Biochemist: The target is a eukaryotic peptidyl-tRNA hydrolase: MVLCVRQDLNMGKGKIAAQCGHATLGAYQRAQRRNDRFLDAWTACGQKKIAVKIKDHDEMKSLSKAAKEKGLNAYAVCDAGRTQVPAGSYTVLAIGPGPEDLIDEVTGHLKLL

The starting minibinder is: NKELYALFAKRAELPLSTNKNNKADFYEFADELKKIMKKMKSSEEKKEAIIFFQKIALLFDDVDLSDIDKVKAFLKSN

This is the structural model for those sequences.
């Protein structure tokens, strides 16, 4: 699983941590509803996650589309605007769980958070 | 707003009930929401309705961020 964190929102460390938690849970629940076959393997291997930097909403949309085209699970967190970010901002995109090689095709060029 | 709550309650079951979460259901939901929003007088109520839409949109499996952006623009239009 890769967590794509928007840098243009200037979220503080605590906010990023909370949003990544929401993204992980949302991606898990979405994969579970779809009976995603990669979910059990990812869980058995310790639920591996990495966080990466993305520039803005447009990059998030491109990555989400690329993930969907490869049949990967993807989930984006919508923030209610209670702290630090405008209401309705999509803050973190989770891609996965899924095959690491397919996820790397979408996100392998991105820098670690 | 009880119409908004009724719409939410109806759609909260949709991803689990039919084994379908397709774009047709998503656009149907958007059309129903638009009708409710047209009755709203307050810009704050309309803003809240759009945020509500953005959260519910996450329940649809066949919907991506580009689809959400399109419908968000539709909901904001007169």
């Amino acid at each position: 699983m890769v967590l794509c964190v928007r840098q243009d929102l200037n979220m503080g460390k605590g906010k990023i941590a909370a949003q990544c938690g929401h993204a992980t849970l949302g991606a898990y629940q979405r994969a579970q509803r779809r009976n995603d076959r990669f979910l059990d393997a990812w869980t058995a291997c310790g639920q591996k996650k990495i966080a990466v930097k993305i520039k803005d909403h447009d990059e998030m949309k491109s990555l989400s589309k690329a993930a969907k085209e490869k049949g990967l699970n993807a989930y984006a967190v919508c923030d209610a605007g209670r702290t630090q970010v405008p209401a309705g901002s999509y803050t973190v995109l989770a891609i996965g769980p899924g095959p690491e090689d397919l996820i790397d095709e979408v996100t392998g060029h991105l820098k670690l958070l | 707003n009880k119409e908004l709550y009724a719409l939410f309650a109806k759609r909260a079951e949709l991803p689990l009930s039919t084994n379908k979460n397709n774009k047709a259901d998503f656009y149907e939901f958007a059309d129903e929401l638009k009708k409710i929003m047209k009755k709203m007088k307050s810009s704050e109520e309309k803003k809240e309705a759009i945020i509500f839409f953005q959260k519910i949109a996450l329940l649809f499996d066949d919907v991506d961020l580009s689809d959400i952006d399109k419908v968000k623009a539709f909901l904001k239009s007169n």

Structural biologist: All structures and outcomes here come from comparing predicted interfaces, not from measurement.

Biochemist: What do Q54F and F60Q, in the binder's third helix, and L65A, in its fourth, do?

Structural biologist: The starting design has no dependable pose, so their original contacts are unknown. The variant underperforms in silico. It is equally hard to place, leaving the cause unclear, and the start remains the current lead.

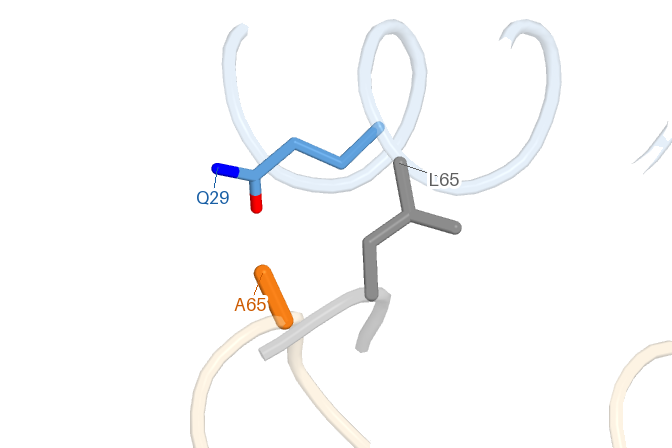
L65A near target Q29, with the old binder laid onto the new pose; old side chains are gray, new ones orange and target residues blue. In every panel, a dashed line is a polar contact in that particular model; some don't hold up in repeat predictions, and the text doesn't count them.

Biochemist: What about K55Q and L59Q, both in the third helix?

Structural biologist: Computed binding goes up, making this the current lead. A pose emerges, with Q55 against target C78 and the backbone of Q59 hydrogen-bonded to target R33. Shedding a positive charge may help near this arginine-rich surface, though neither change is isolated.

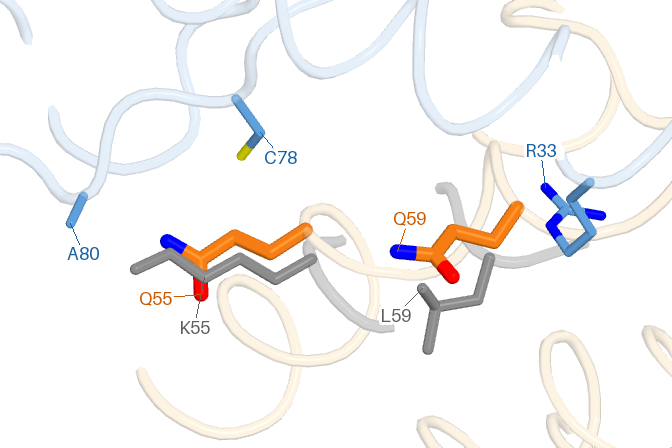
K55Q and L59Q with target R33, C78 and A80.

Biochemist: Next come Q54H, V63M and L65M. What do the original residues touch?

Structural biologist: Q54 lies against target C78, G88 and Y90, hydrogen-bonding with the last two. The loop backbone at V63 bonds to target K68, and L65 nestles among target M60, K61, A76 and Y90. Computed binding drops sharply, and the pose becomes uncertain. Histidine may miss glutamine's bonds, or methionine may fit less snugly than leucine.

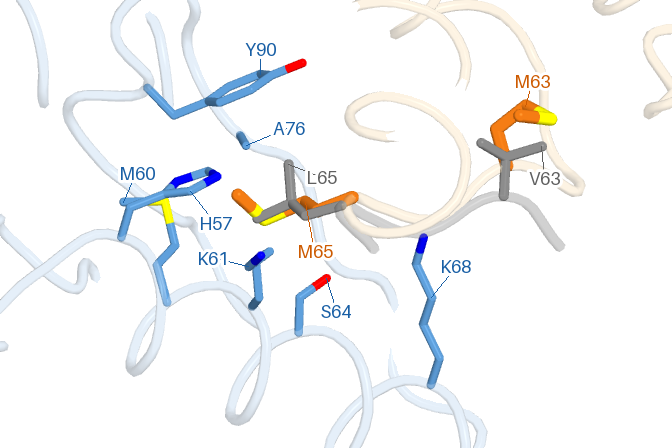
L65M and V63M with target H57, M60, K61, S64, K68, A76 and Y90.

Biochemist: And L58R, S66K and D69N?

Structural biologist: L58 rests on target Y75 and A76, its backbone bonded to target R30. In the fourth helix, S66 grazes target K61, while D69 salt-bridges that lysine and hydrogen-bonds to target H57. The set is predicted to be very damaging, with no clear pose. Each change makes the binder more positive, probably a poor match for this basic surface.

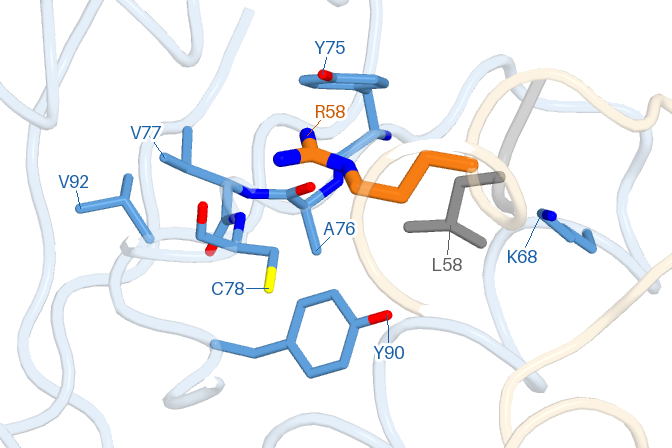
L58R, laid onto the earlier pose, with target K68, Y75 to C78, Y90 and V92.

Biochemist: How do L58D and L65Y fare, replacing the leucines on either side of target A76?

Structural biologist: They underperform in silico, and the binder cannot be reliably placed. Aspartate may be costly to bury, and tyrosine may crowd leucine's niche.

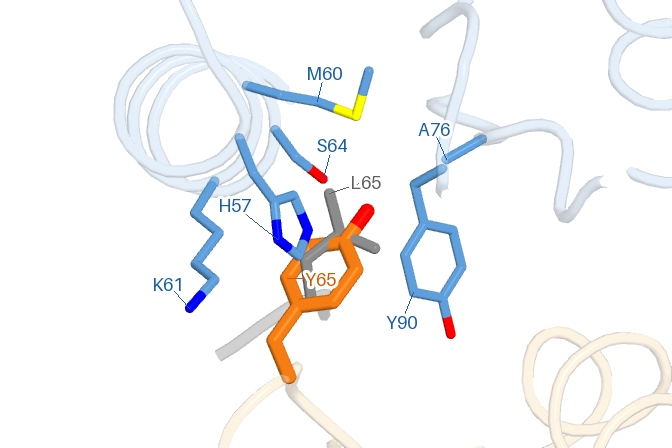
L65Y with target H57, M60, K61, S64, A76 and Y90.

Biochemist: What of L16V, I51V and I68Y?

Structural biologist: Loop residue L16 has no consistent partner, I51 in the third helix touches target A87, and I68 in the fourth meets target Y90. Computed binding falls steeply. No trustworthy pose remains, so crowding by the new tyrosine is only a guess.

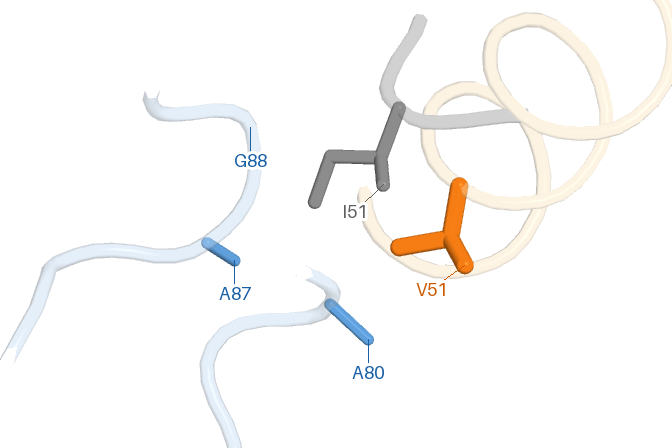
I51V with target A80, A87 and G88.

Biochemist: Suppose we take N21Q, Q54K and D64K.

Structural biologist: In the loops, N21 brushes target R33 and D64 brushes target K68; Q54 has its hydrogen bonds to target G88 and Y90. The design badly underperforms in silico and loses its defined pose. Lysine cannot reproduce glutamine's amide bonding, and added positive charge may repel the target.

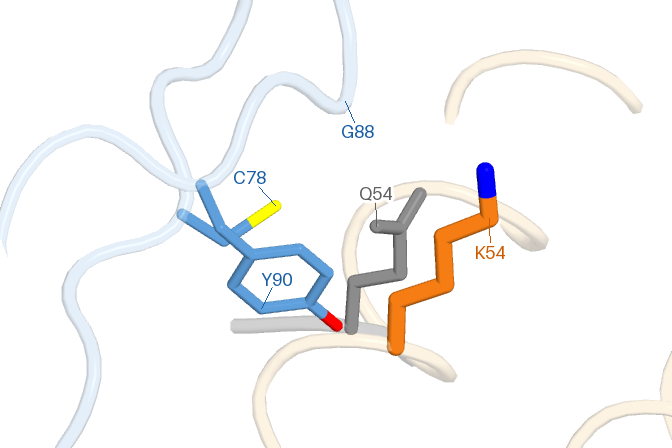
Q54K with target C78, G88 and Y90.

Biochemist: And L16F, Q54E and L58R? The first has no regular partner, while the others alter the contacts around target Y90 and Y75.

Structural biologist: They are predicted to be severely damaging, again without a credible pose. Glutamate keeps glutamine's shape but lacks its hydrogen-bond donor, and arginine may be too large at 58. Either could be responsible.

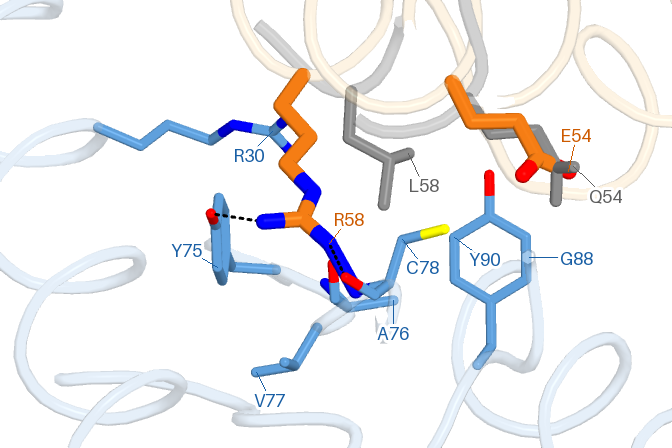
L58R and Q54E with target R30, Y75 to C78, G88 and Y90.

Biochemist: What happens with L58A and F60Y?

Structural biologist: L58 covers target Y75 and A76, while F60 only skims target R30. This design outperforms the current lead in silico and replaces it. A58 keeps the backbone bond to R30, and Y60 still only skims it. The backbone of binder D61 gains a bond to R30, while backbone bonds from Q54 to target Y90 and Q59 to target R33 disappear. A small, uncharged residue at 58 may let the helix settle differently, though Y60 could contribute.

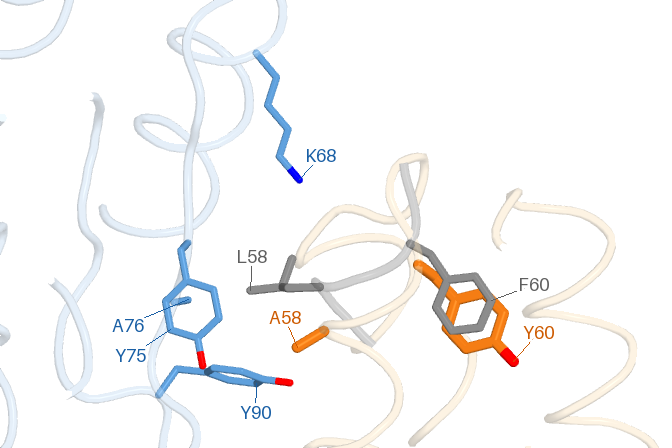
L58A and F60Y with target K68, Y75, A76 and Y90.

Biochemist: Then L16I, I51V and D64L?

Structural biologist: L16 now leans on target R33, I51 on target A87, and D64 lightly on target K68. The trio is predicted to be advantageous and becomes the current lead. I16 and V51 keep their partners, so these changes need not disrupt the interface. L64 lies along target K65, whose hydrocarbon stem may suit leucine. Binder Q55 gains a bond to the backbone of target C78, binder D61 swaps its salt bridge from target R33 to R34, and binder I68 leaves target Y90.

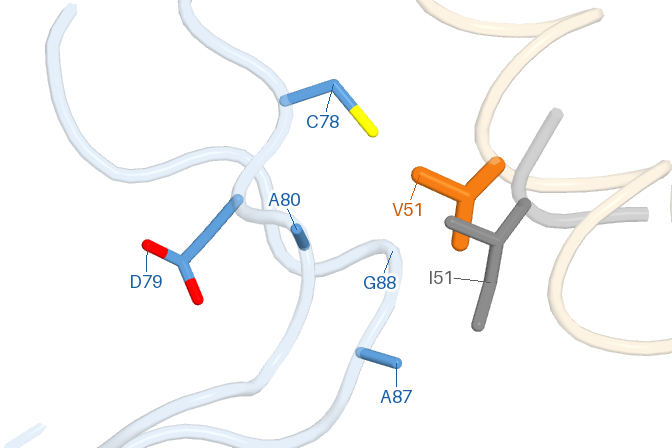
I51V with target C78, D79, A80, A87 and G88.

Biochemist: How about A12I, K47M and D61Y?

Structural biologist: A12, in the first helix, and K47, in the third, have no lasting target contacts. Loop residue D61 salt-bridges target R30 and R34. Computed binding rises, giving a new current lead. I12 stays uninvolved, M47 reaches target A87, and Y61 bonds to R30 through its backbone. Binder Y60 now packs against and hydrogen-bonds to target R33. These gains apparently outweigh the lost salt bridges.

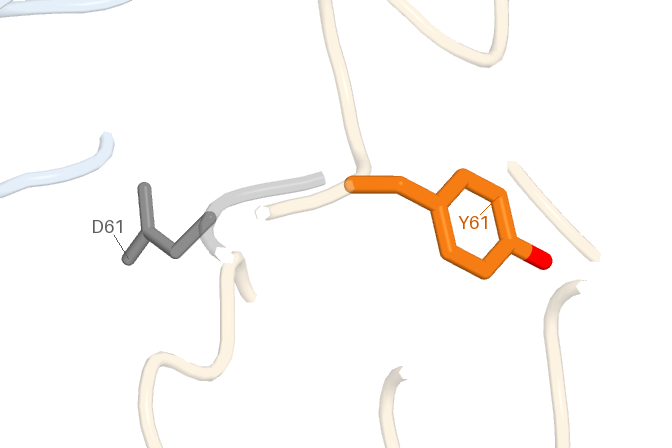
D61Y, with the old binder laid onto the new pose and no target residue close enough to draw.

Biochemist: Q54N and L64V each remove a methylene, one at target G88 and Y90, the other at target K65. What follows?

Structural biologist: Computed binding plunges, and the pose is no longer dependable. Both side chains may simply fall short of their partners.

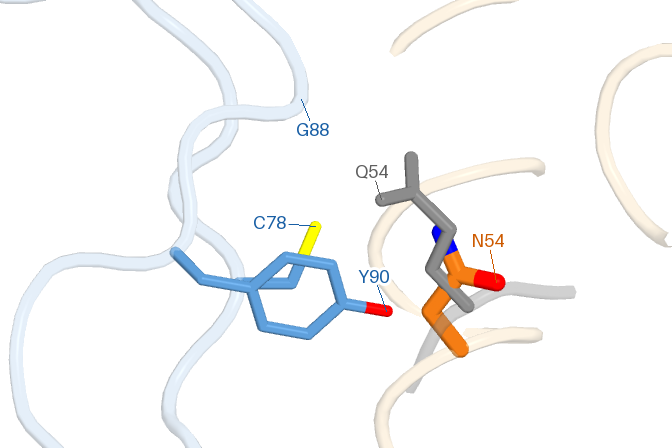
Q54N with target C78, G88 and Y90.

Biochemist: And F52G alone, at a third-helix position with no persistent target contact?

Structural biologist: It outperforms in silico and is carried into the current lead. G52 makes no steady contact either. The backbone of Q59 regains its bond to target R33, while Y60 loses its hydrogen bond to R33 and Y61 its bond to target R30. Glycine usually destabilizes helices, and these shifts do not clearly explain the gain.

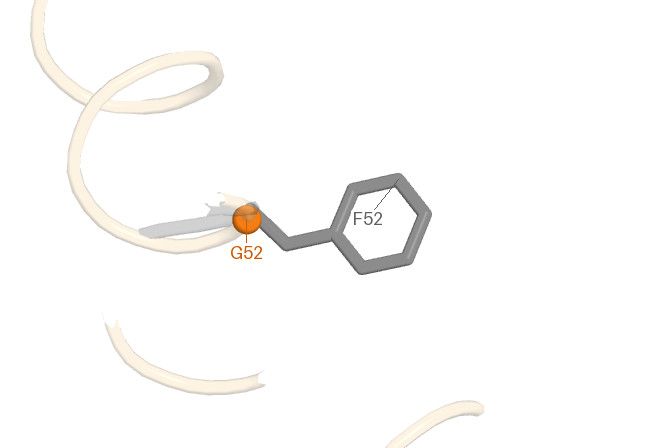
F52G, with no target residue close enough to draw.

Biochemist: What do Y61Q and L65G do?

Structural biologist: Y61 just grazes target R30, whereas L65 is surrounded by target M60, K61, S64, A76 and Y90. The pair is predicted to be highly damaging and leaves no reliable pose. Emptying leucine's niche is the likelier cause.

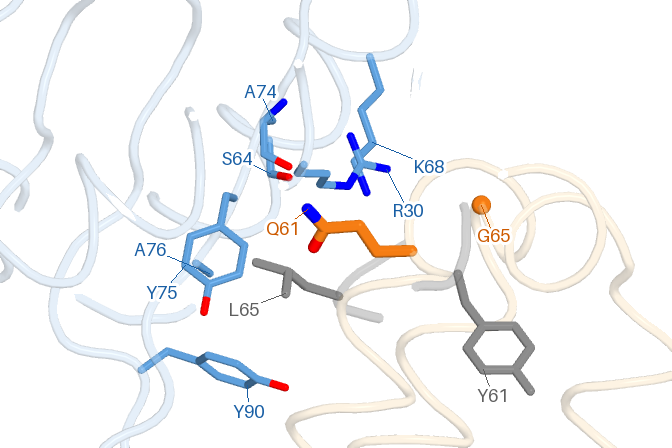
L65G and Y61Q, laid onto the earlier pose, with target R30, S64, K68, A74 to A76 and Y90.

Biochemist: Consider L64V with D69E. The leucine lies on target K65, and the aspartate engages target H57 and K61.

Structural biologist: Computed binding goes down markedly. V64 shifts to target K68. E69 touches target H57 and Y90 but has neither the hydrogen bond nor the salt bridge. Backbone bonds from Q59 to target R33 and V63 to K68 also vanish, although binder S17 and Y60 gain bonds to R33. Keeping the charge is apparently not enough when side-chain lengths change.

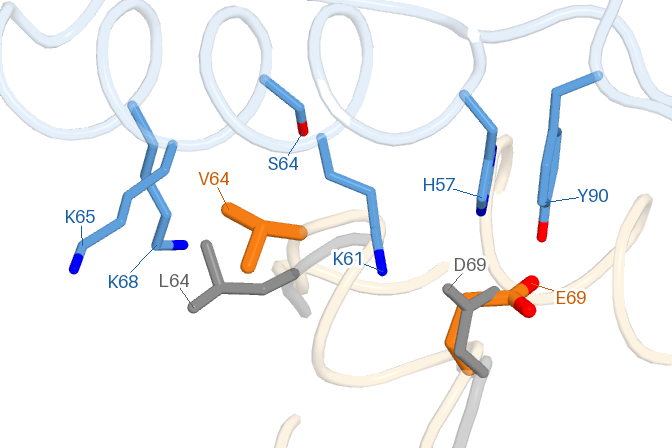
D69E and L64V with target H57, K61, S64, K65, K68 and Y90.

Biochemist: And L14I, N19P and S66D?

Structural biologist: Loop residues L14 and N19 have no stable partners, and S66 lightly touches target K61. The design underperforms in silico. I14 brushes target R33, P19 stays clear, and D66 salt-bridges K61. The contacts do not explain the decline; proline might distort the loop.

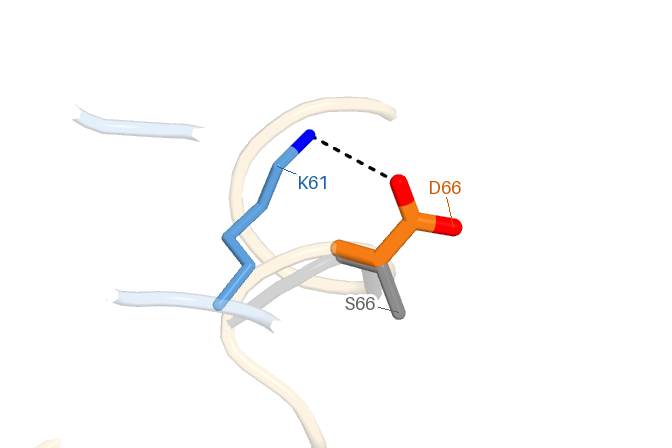
S66D with target K61.

Biochemist: Which design comes out best overall?

Structural biologist: The one completed by F52G, which far outperforms the start in silico and has a confidently predicted interface: NKELYALFAKRIELPISTNKNNKADFYEFADELKKIMKKMKSSEEKMEAIVGFQQIAAQYYDVLLSDIDKVKAFLKSN

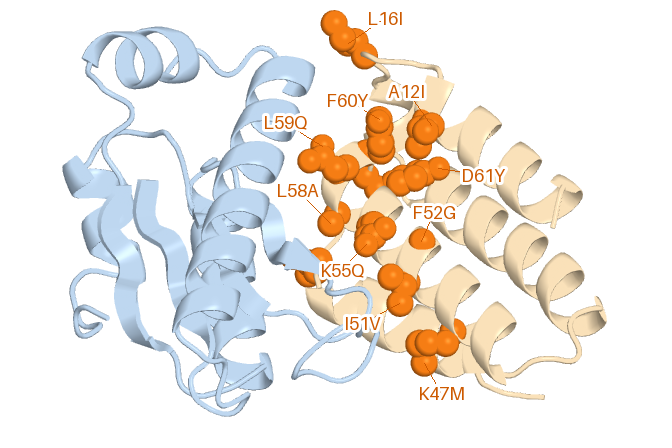
The final complex, with the target pale blue, the binder pale orange and side chains that differ from the start as orange spheres.

Biochemist: So what does this target want from a binder?

Structural biologist: The predictions favor an interface carried by the third and fourth helices and their connecting loop. They favor glutamine at 54, bonding to target G88 and Y90; leucine at 65, filling the niche by target M60 and A76; and aspartate at 69, pairing with target H57 and K61. Every design replacing one of these does worse in silico, though always alongside other changes.

Around them, the models favor glutamines at 55 and 59 for hydrogen bonds to target C78, G26 and R33, a small uncharged residue at 58 against target Y75, and tyrosine at 60 against target R33. Nonpolar side chains suit 47 and 51, beside target A87, and leucine suits 64, along target K65. Binder D62 pairs with target R30, while V63 bonds to target K68 and K72 to target G88.

They argue against adding positive charge near the target's lysines and arginines, putting any charge at 58, or resizing 54, 65 and 69. An extra salt bridge does not guarantee better predicted binding.